# Reshaping a nanobody against a Pararobbsia DUF2795 protein

The target is a DUF2795 domain-containing protein from Pararobbsia, or possibly one domain of it: MSDHRDKRASRPAHSSASRGTRLPNPIEVQKALGGLAYPASKRALVECARARGAKHEIVSTLDQLPDGDYVGPAAISRAMGKLWH

The starting binder is a nanobody: QVQLVESGGGSVQAGGSLRLSCAASGNTSSIFFVGWFRQAPGKEREGVAALTSDGSYTYYADSVKGRFTVSLDNAKNTVYLQMNSLKPEDTALYYCAALDLSGDDDDDDGSFFDYWGQGTQVTVSA

In silico complex, binder last:
Amino acid sequence: MSDHRDKRASRPAHSSASRGTRLPNPIEVQKALGGLAYPASKRALVECARARGAKHEIVSTLDQLPDGDYVGPAAISRAMGKLWH
Amino acid sequence: QVQLVESGGGSVQAGGSLRLSCAASGNTSSIFFVGWFRQAPGKEREGVAALTSDGSYTYYADSVKGRFTVSLDNAKNTVYLQMNSLKPEDTALYYCAALDLSGDDDDDDGSFFDYWGQGTQVTVSA
């Protein structure tokens, strides 16, 4: 079960998506990290996304993730979800 | 854990509509993302649509934007994919997937989501 967005004030912080801090499209993140070998460092994530031509907001979000190694793609998705909170 | 069951697939002529359902059971309290993916024969699996479990954001692949709508029914723990203006190119096996924020990173299986359904076939004839 999950909350419906309209019961809580929209997150005014999402209006700052022009600064690349909003939650990016997870479909595009998956594509941006295609072919990456795991475990991967945060630096490797950012470099892979840049090399694949990912949008600035995706690269920026990956660069904001905690430093460390990511054992697989689900760990990246989880880190993104936690960052947005 | 969480089980996902897709339904609503079938055969339809181009221009038609279908609504897929993804029913979730088990402990869904920390599910954050739910997504729809599809795979056509001989092609890589691709993301189609996704939403945050609180409904704050929805996302679409460019190829389906304006034709597909993802939505959530909290009371039924069910995510829907409404597919309108279907094209033969939409023919694929459609999967539902979910990401659990409390998931264990130690045993990652190489996908961006923790749970996957078995898929439901959509066939669009010209």

Residues are numbered sequentially along each chain, not by an antibody scheme. The binder's CDR3 loop lies along a target helix bearing Ala74, Ser77, Arg78 and Gly81, while CDR1 and CDR2 meet the target stretch from Leu23 to Pro26. All structures and effects on binding described here are computed by a prediction model, and none is measured in a laboratory.

## 1. Position 108

The first design puts phenylalanine in place of Asp108, a CDR3 residue that rests against target Gly72 and Ala74 and hydrogen-bonds to the backbone of Ala74 and Ala75. Computed binding hardly moves, so the starting design remains the running best. The ring lies against target Val71 instead, suggesting that the hydrogen bonds are dispensable or that the new packing offsets their loss.

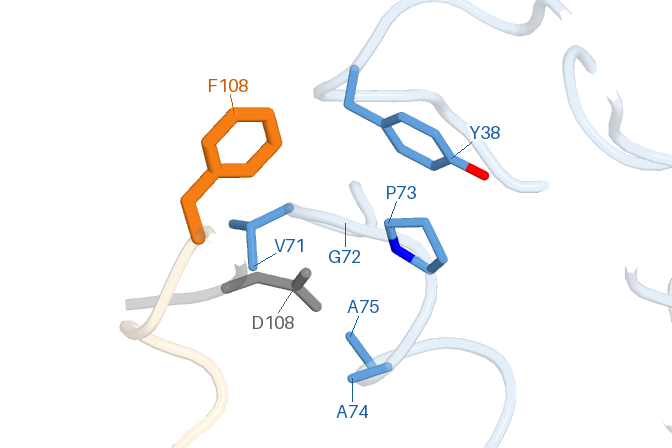
Phenylalanine (orange) in place of Asp108 (gray), with target residues including Val71, Ala74 and Ala75 in blue. The close-ups each come from a single predicted structure, whose polar contacts are dashed; the discussion ignores those that don't recur across predictions.

## 2. Position 100

Serine goes in place of Asp100, whose backbone hydrogen-bonds to target Arg78. This is predicted to impair binding, and aspartate stays. The model cannot place the variant reliably. Since the original contact uses the backbone, the side chain may matter by shaping CDR3.

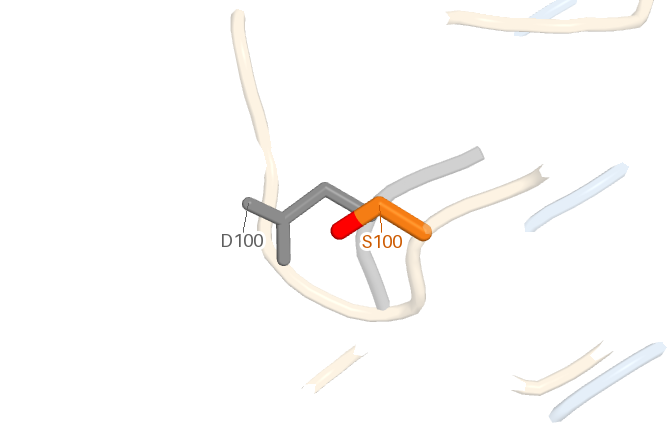
Serine in place of Asp100, with no target residue near enough to draw.

## 3. Positions 52 and 57

CDR2 receives asparagine in place of Thr52, which grazes target Leu23, and isoleucine in place of Tyr57, which leans on target His14. By the model, this design is less likely to bind, and it is dropped. Asn52 finds no lasting partner, Ile57 only brushes target Gly20 and Thr21, and binder Leu101 loses contact with target Arg78. Thinner packing may be responsible, but neither substitution can be singled out.

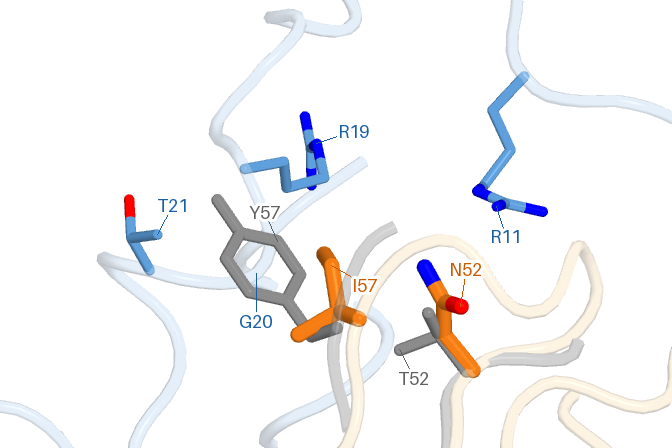
Asparagine in place of Thr52 and isoleucine in place of Tyr57, with the old binder overlaid on the new pose near target Arg11, Arg19, Gly20 and Thr21.

## 4. Position 112

Alanine stands in place of Phe112, a CDR3 residue that touches target Gln30, Leu33 and Pro73 and bonds through its backbone to Ser77. Computed binding goes up, making this the running best. Ala112 keeps the Gln30 contact and the hydrogen bond, while binder Leu101 parts from target Arg78. The ring appears unnecessary, though the contacts do not explain the gain.

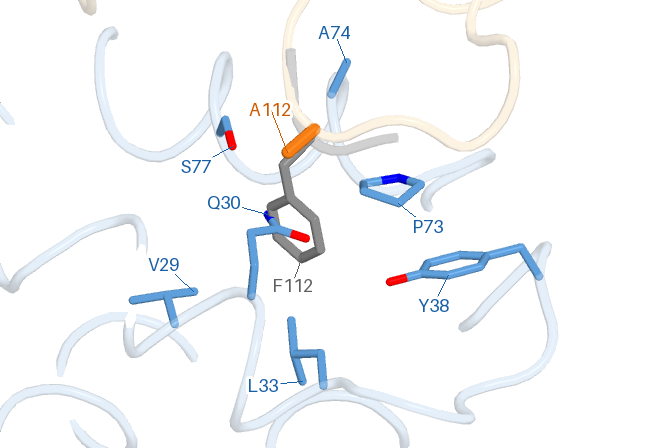
Alanine in place of Phe112, near target Gln30, Leu33, Pro73 and Ser77.

## 5. Position 114

Next comes asparagine in place of Asp114, which forms a salt bridge with target Arg78. The model finds this design far less likely to bind, and it is set aside. No dependable complex emerges. Asparagine has nearly the shape of aspartate but no charge, so attraction to the positive arginine is probably what matters.

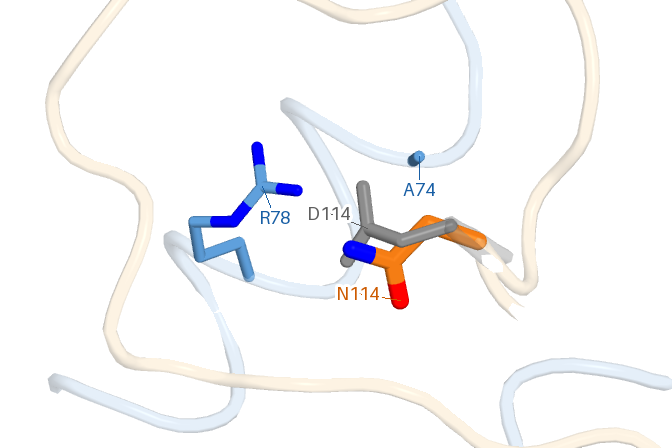
Asparagine in place of Asp114, beside target Ala74 and Arg78.

## 6. Positions 33 and 100

This design has arginine in place of Phe33, which covers target Leu23 and Pro26 from CDR1, and glutamate in place of Asp100, the backbone partner of target Arg78. Computed binding falls sharply, and neither is kept. The new arrangement is uncertain. A charge against a nonpolar patch could be costly, as could a longer side chain in CDR3, but the effects cannot be separated.

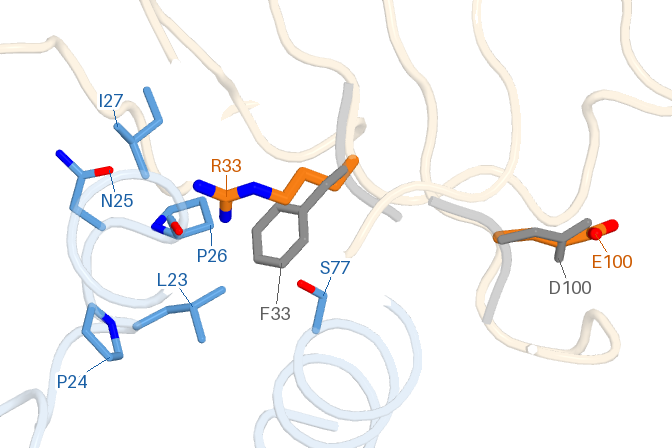
Arginine in place of Phe33 and glutamate in place of Asp100, overlaid on the earlier pose near target Leu23, Pro26 and Ser77.

## 7. Position 99

Aspartate goes in place of Leu99, which in the running best nestles against target Ala74, Ser77 and Arg78. The substitution is predicted to impair binding severely, so leucine stays. The model gives no trustworthy placement. Despite the nearby arginine, this spot seems to need leucine's nonpolar shape more than another negative charge.

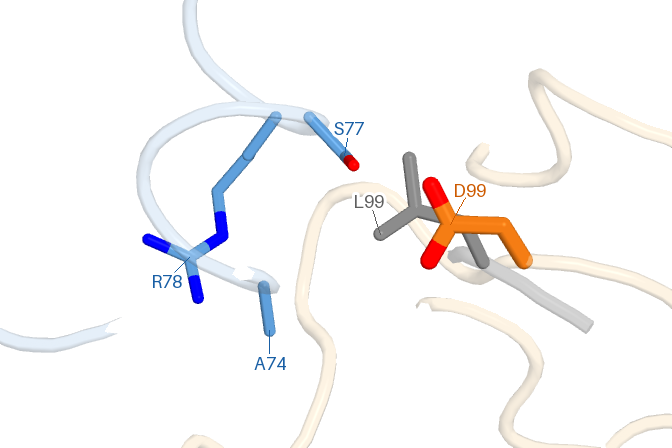
Aspartate in place of Leu99, beside target Ala74, Ser77 and Arg78.

## 8. Position 112

Here tyrosine is in place of Ala112, which touches target Gln30 and bonds through its backbone to Ser77. Predicted binding is about the same, and the running best keeps alanine. Tyr112 preserves both interactions and also reaches target Pro73. A ring evidently fits, so size alone is unlikely to explain alanine's advantage over phenylalanine.

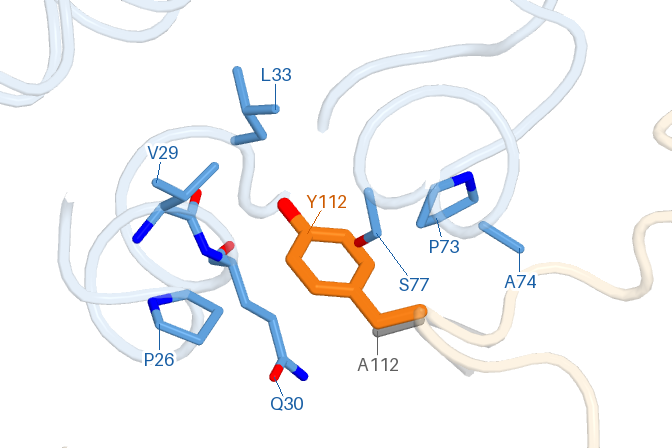
Tyrosine in place of Ala112, near target Gln30, Leu33, Pro73 and Ser77.

## 9. Position 101

CDR3 takes alanine in place of Leu101, which lies over target Gly81. Computed binding drops steeply, and the substitution is discarded. The variant has no reliable pose. Glycine leaves an open patch on a helix, which leucine can cover and a lone methyl group probably cannot.

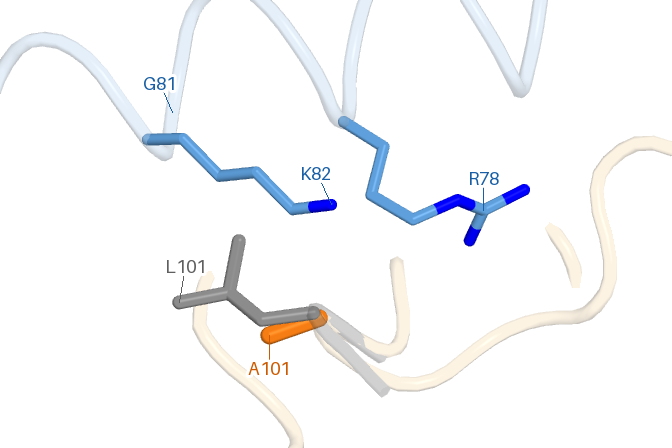
Alanine in place of Leu101, beside target Arg78, Gly81 and Lys82.

## 10. Position 33

Tyrosine goes in place of Phe33, the ring against target Leu23 and Pro26. This is predicted to improve binding, and Tyr33 joins Ala112 in the running best. The new ring stays on Pro26 but no longer packs against Leu23. Aromatic faces pair well with proline, and the hydroxyl may suit a partly exposed edge, but no new contact accounts for the gain.

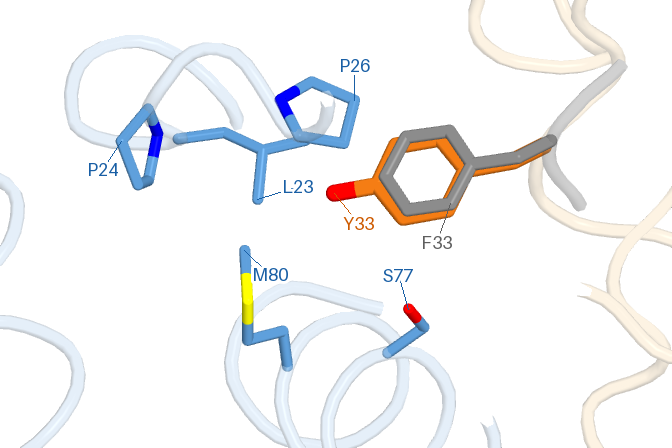
Tyrosine in place of Phe33, near target Leu23, Pro26, Ser77 and Met80.

## 11. Position 99

This design puts threonine in place of Leu99, the neighbor of target Ala74, Ser77 and Arg78. By the model, it is much less likely to bind, and leucine remains. Its contacts cannot be assigned with confidence. Threonine is uncharged, so the cost at this position may lie in lost nonpolar packing.

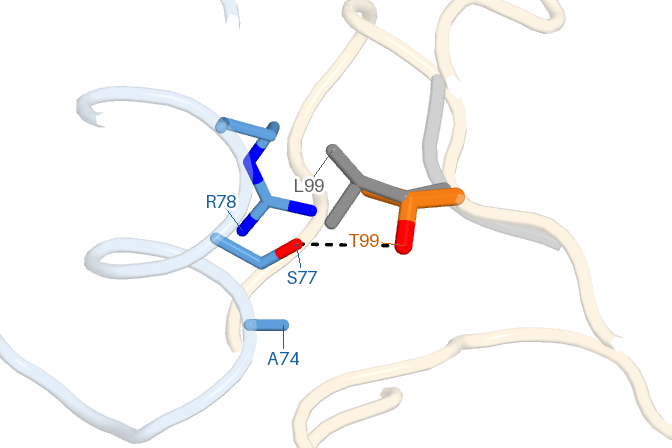
Threonine in place of Leu99, with target Ala74, Ser77 and Arg78.

## 12. Position 99

Valine is tried in place of Leu99, against the same target residues. Computed binding goes far down, leaving the running best unchanged. Again the model settles on no convincing complex. Valine is nonpolar but, like aspartate and threonine, smaller than leucine, which suggests that reach and shape both count.

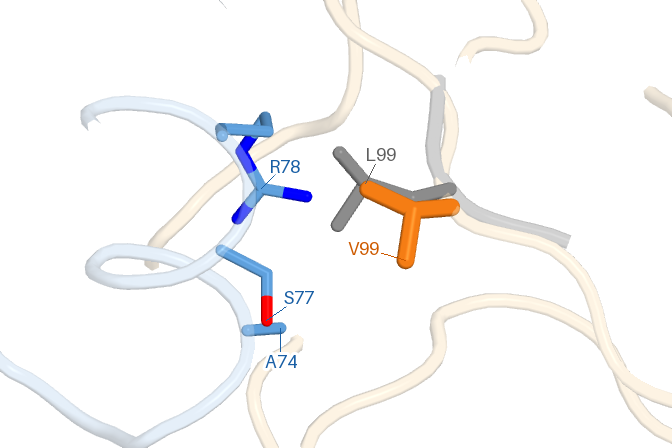
Valine in place of Leu99, with target Ala74, Ser77 and Arg78.

## 13. Position 101

Valine now goes in place of Leu101, over target Gly81. The design is less likely to bind, by the model, and is not kept. Val101 only skims target Arg78, Gly81 and Lys82. The loss is milder than with alanine, consistent with a side chain that spans part of the gap.

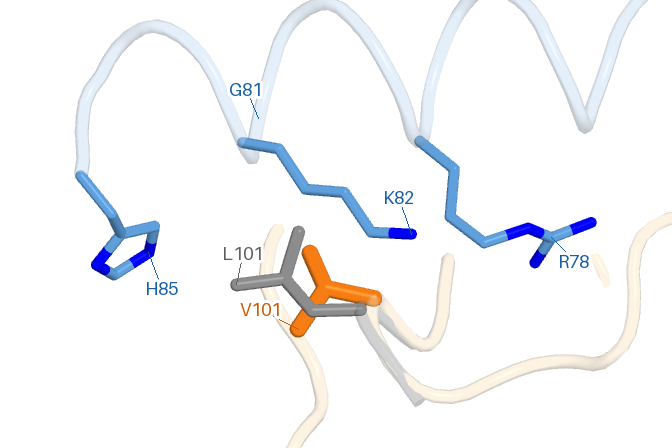
Valine in place of Leu101, near target Arg78, Gly81, Lys82 and His85.

## 14. Position 112

With Tyr33 now in the binder, tyrosine again goes in place of Ala112, which contacts target Gln30 and Ser77. Computed binding holds roughly level, so alanine stays. Tyr112 retains those contacts and adds target Pro73, while binder Tyr33 picks up target Leu23. Extra contact does not necessarily bring a predicted benefit.

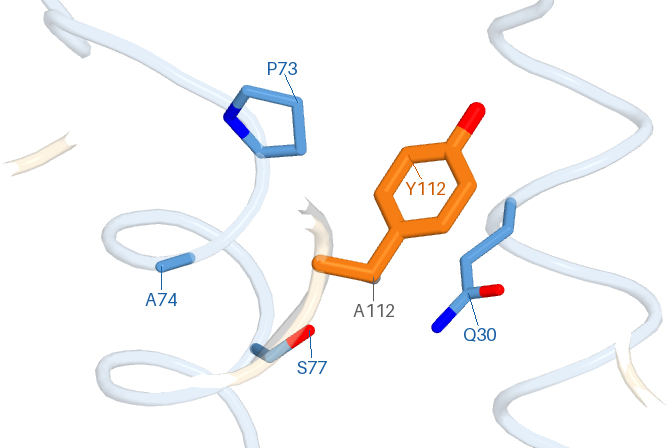
Tyrosine in place of Ala112, beside target Gln30, Pro73, Ala74 and Ser77.

## 15. Position 113

Serine stands in place of Phe113, which presses against target Ser77. A large loss of binding is predicted, and phenylalanine is retained. The variant cannot be positioned with any certainty. The ring may both cover the target helix and brace CDR3, roles that a small polar side chain would fill poorly.

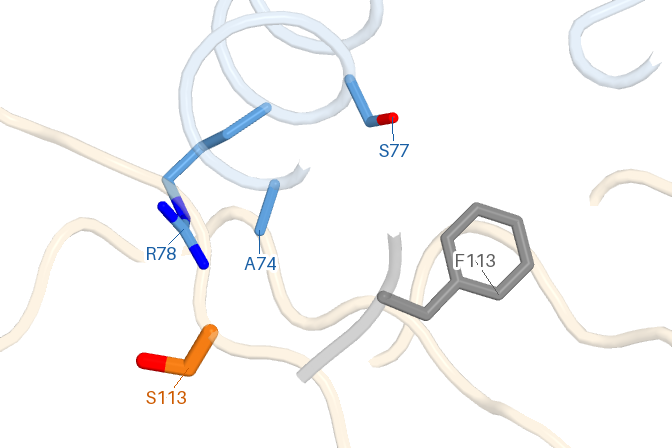
Serine in place of Phe113, overlaid on the earlier pose beside target Ala74, Ser77 and Arg78.

## 16. Positions 56 and 103

This design combines isoleucine in place of Ser56, a CDR2 residue without a consistent target contact, and leucine in place of Gly103, whose backbone bonds to target Arg78. Computed binding rises, and both enter the running best. Ile56 still lacks a stable partner, and Leu103 keeps the backbone bond. Elsewhere, target Arg22 gains a hydrogen bond with the backbone of binder Thr58 and packing from binder Tyr59, while binder Leu101 regains target Arg78. The benefit may come indirectly from resettled loops, through either substitution or both.

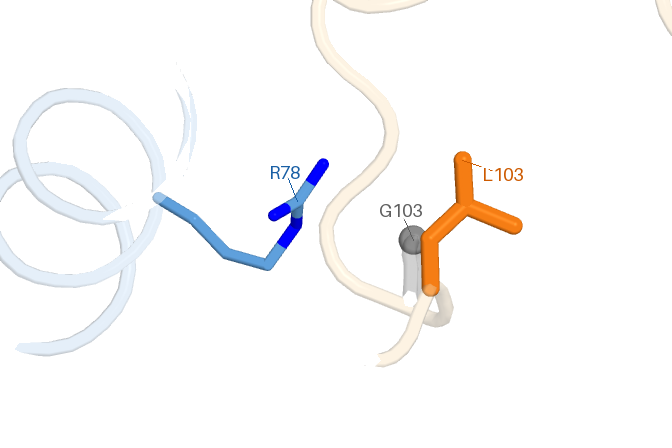
Leucine in place of Gly103, beside target Arg78.

## 17. Positions 59 and 107

Isoleucine goes in place of Tyr59 and glutamate in place of Asp107. Tyr59 lies across target Arg22, Pro24, Asn25 and Pro26 and hydrogen-bonds to the Leu23 backbone, whereas Asp107 just grazes target Val71. The pair is predicted to impair binding greatly and is not carried forward. No reliable pose results. Losing the tyrosine's broad contact is the likelier cause, though it is not tested alone.

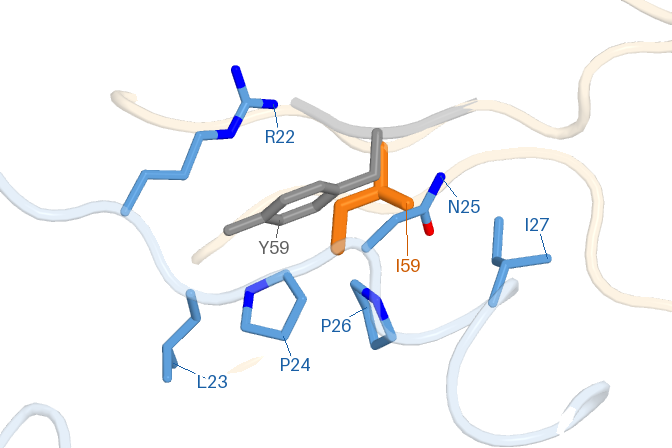
Isoleucine in place of Tyr59, overlaid on the earlier pose along target Arg22 to Ile27.

## The best design and what the target favors

The best overall is design 16: QVQLVESGGGSVQAGGSLRLSCAASGNTSSIFYVGWFRQAPGKEREGVAALTSDGIYTYYADSVKGRFTVSLDNAKNTVYLQMNSLKPEDTALYYCAALDLSLDDDDDDGSAFDYWGQGTQVTVSA

It carries tyrosine in place of Phe33, isoleucine in place of Ser56, leucine in place of Gly103 and alanine in place of Phe112. By the model, it is far more likely to bind than the starting nanobody, and its interface is confidently predicted.

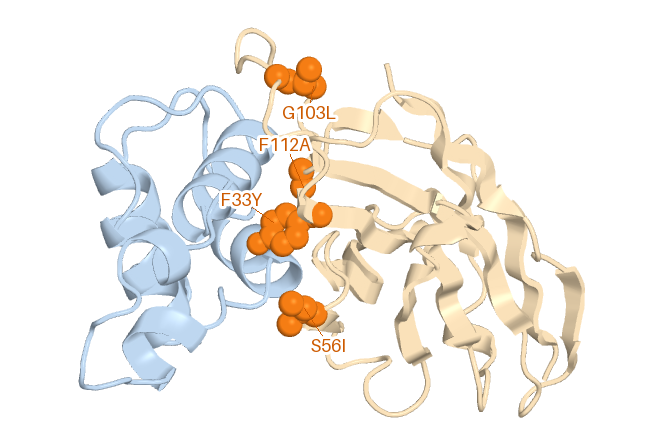
The final complex, with the target pale blue, the binder pale orange and the side chains that differ from the start as orange spheres.

The predictions favor a binder that surrounds target Arg78, with salt bridges from Asp105 and Asp114 and backbone hydrogen bonds from positions 100 and 103. They favor keeping the charge at 114 and aspartate at 100. Along the same target helix, they call for large nonpolar side chains, namely binder Leu99, Leu101 and Phe113. Every smaller replacement tried there lowers computed binding, even nonpolar valine at 99 or 101.

Against target Arg22 to Pro26, the predictions favor aromatic residues, with tyrosine at binder position 33 and probably at 59. Ile56 and Leu103 are supported only as a pair. There is more freedom at binder position 108, which accepts aspartate or phenylalanine, and at 112, where alanine and tyrosine fare alike. The changes to avoid, by the model, are neutralizing Asp114, shrinking the side chains that cover the target helix and, less certainly, putting a positive charge at 33.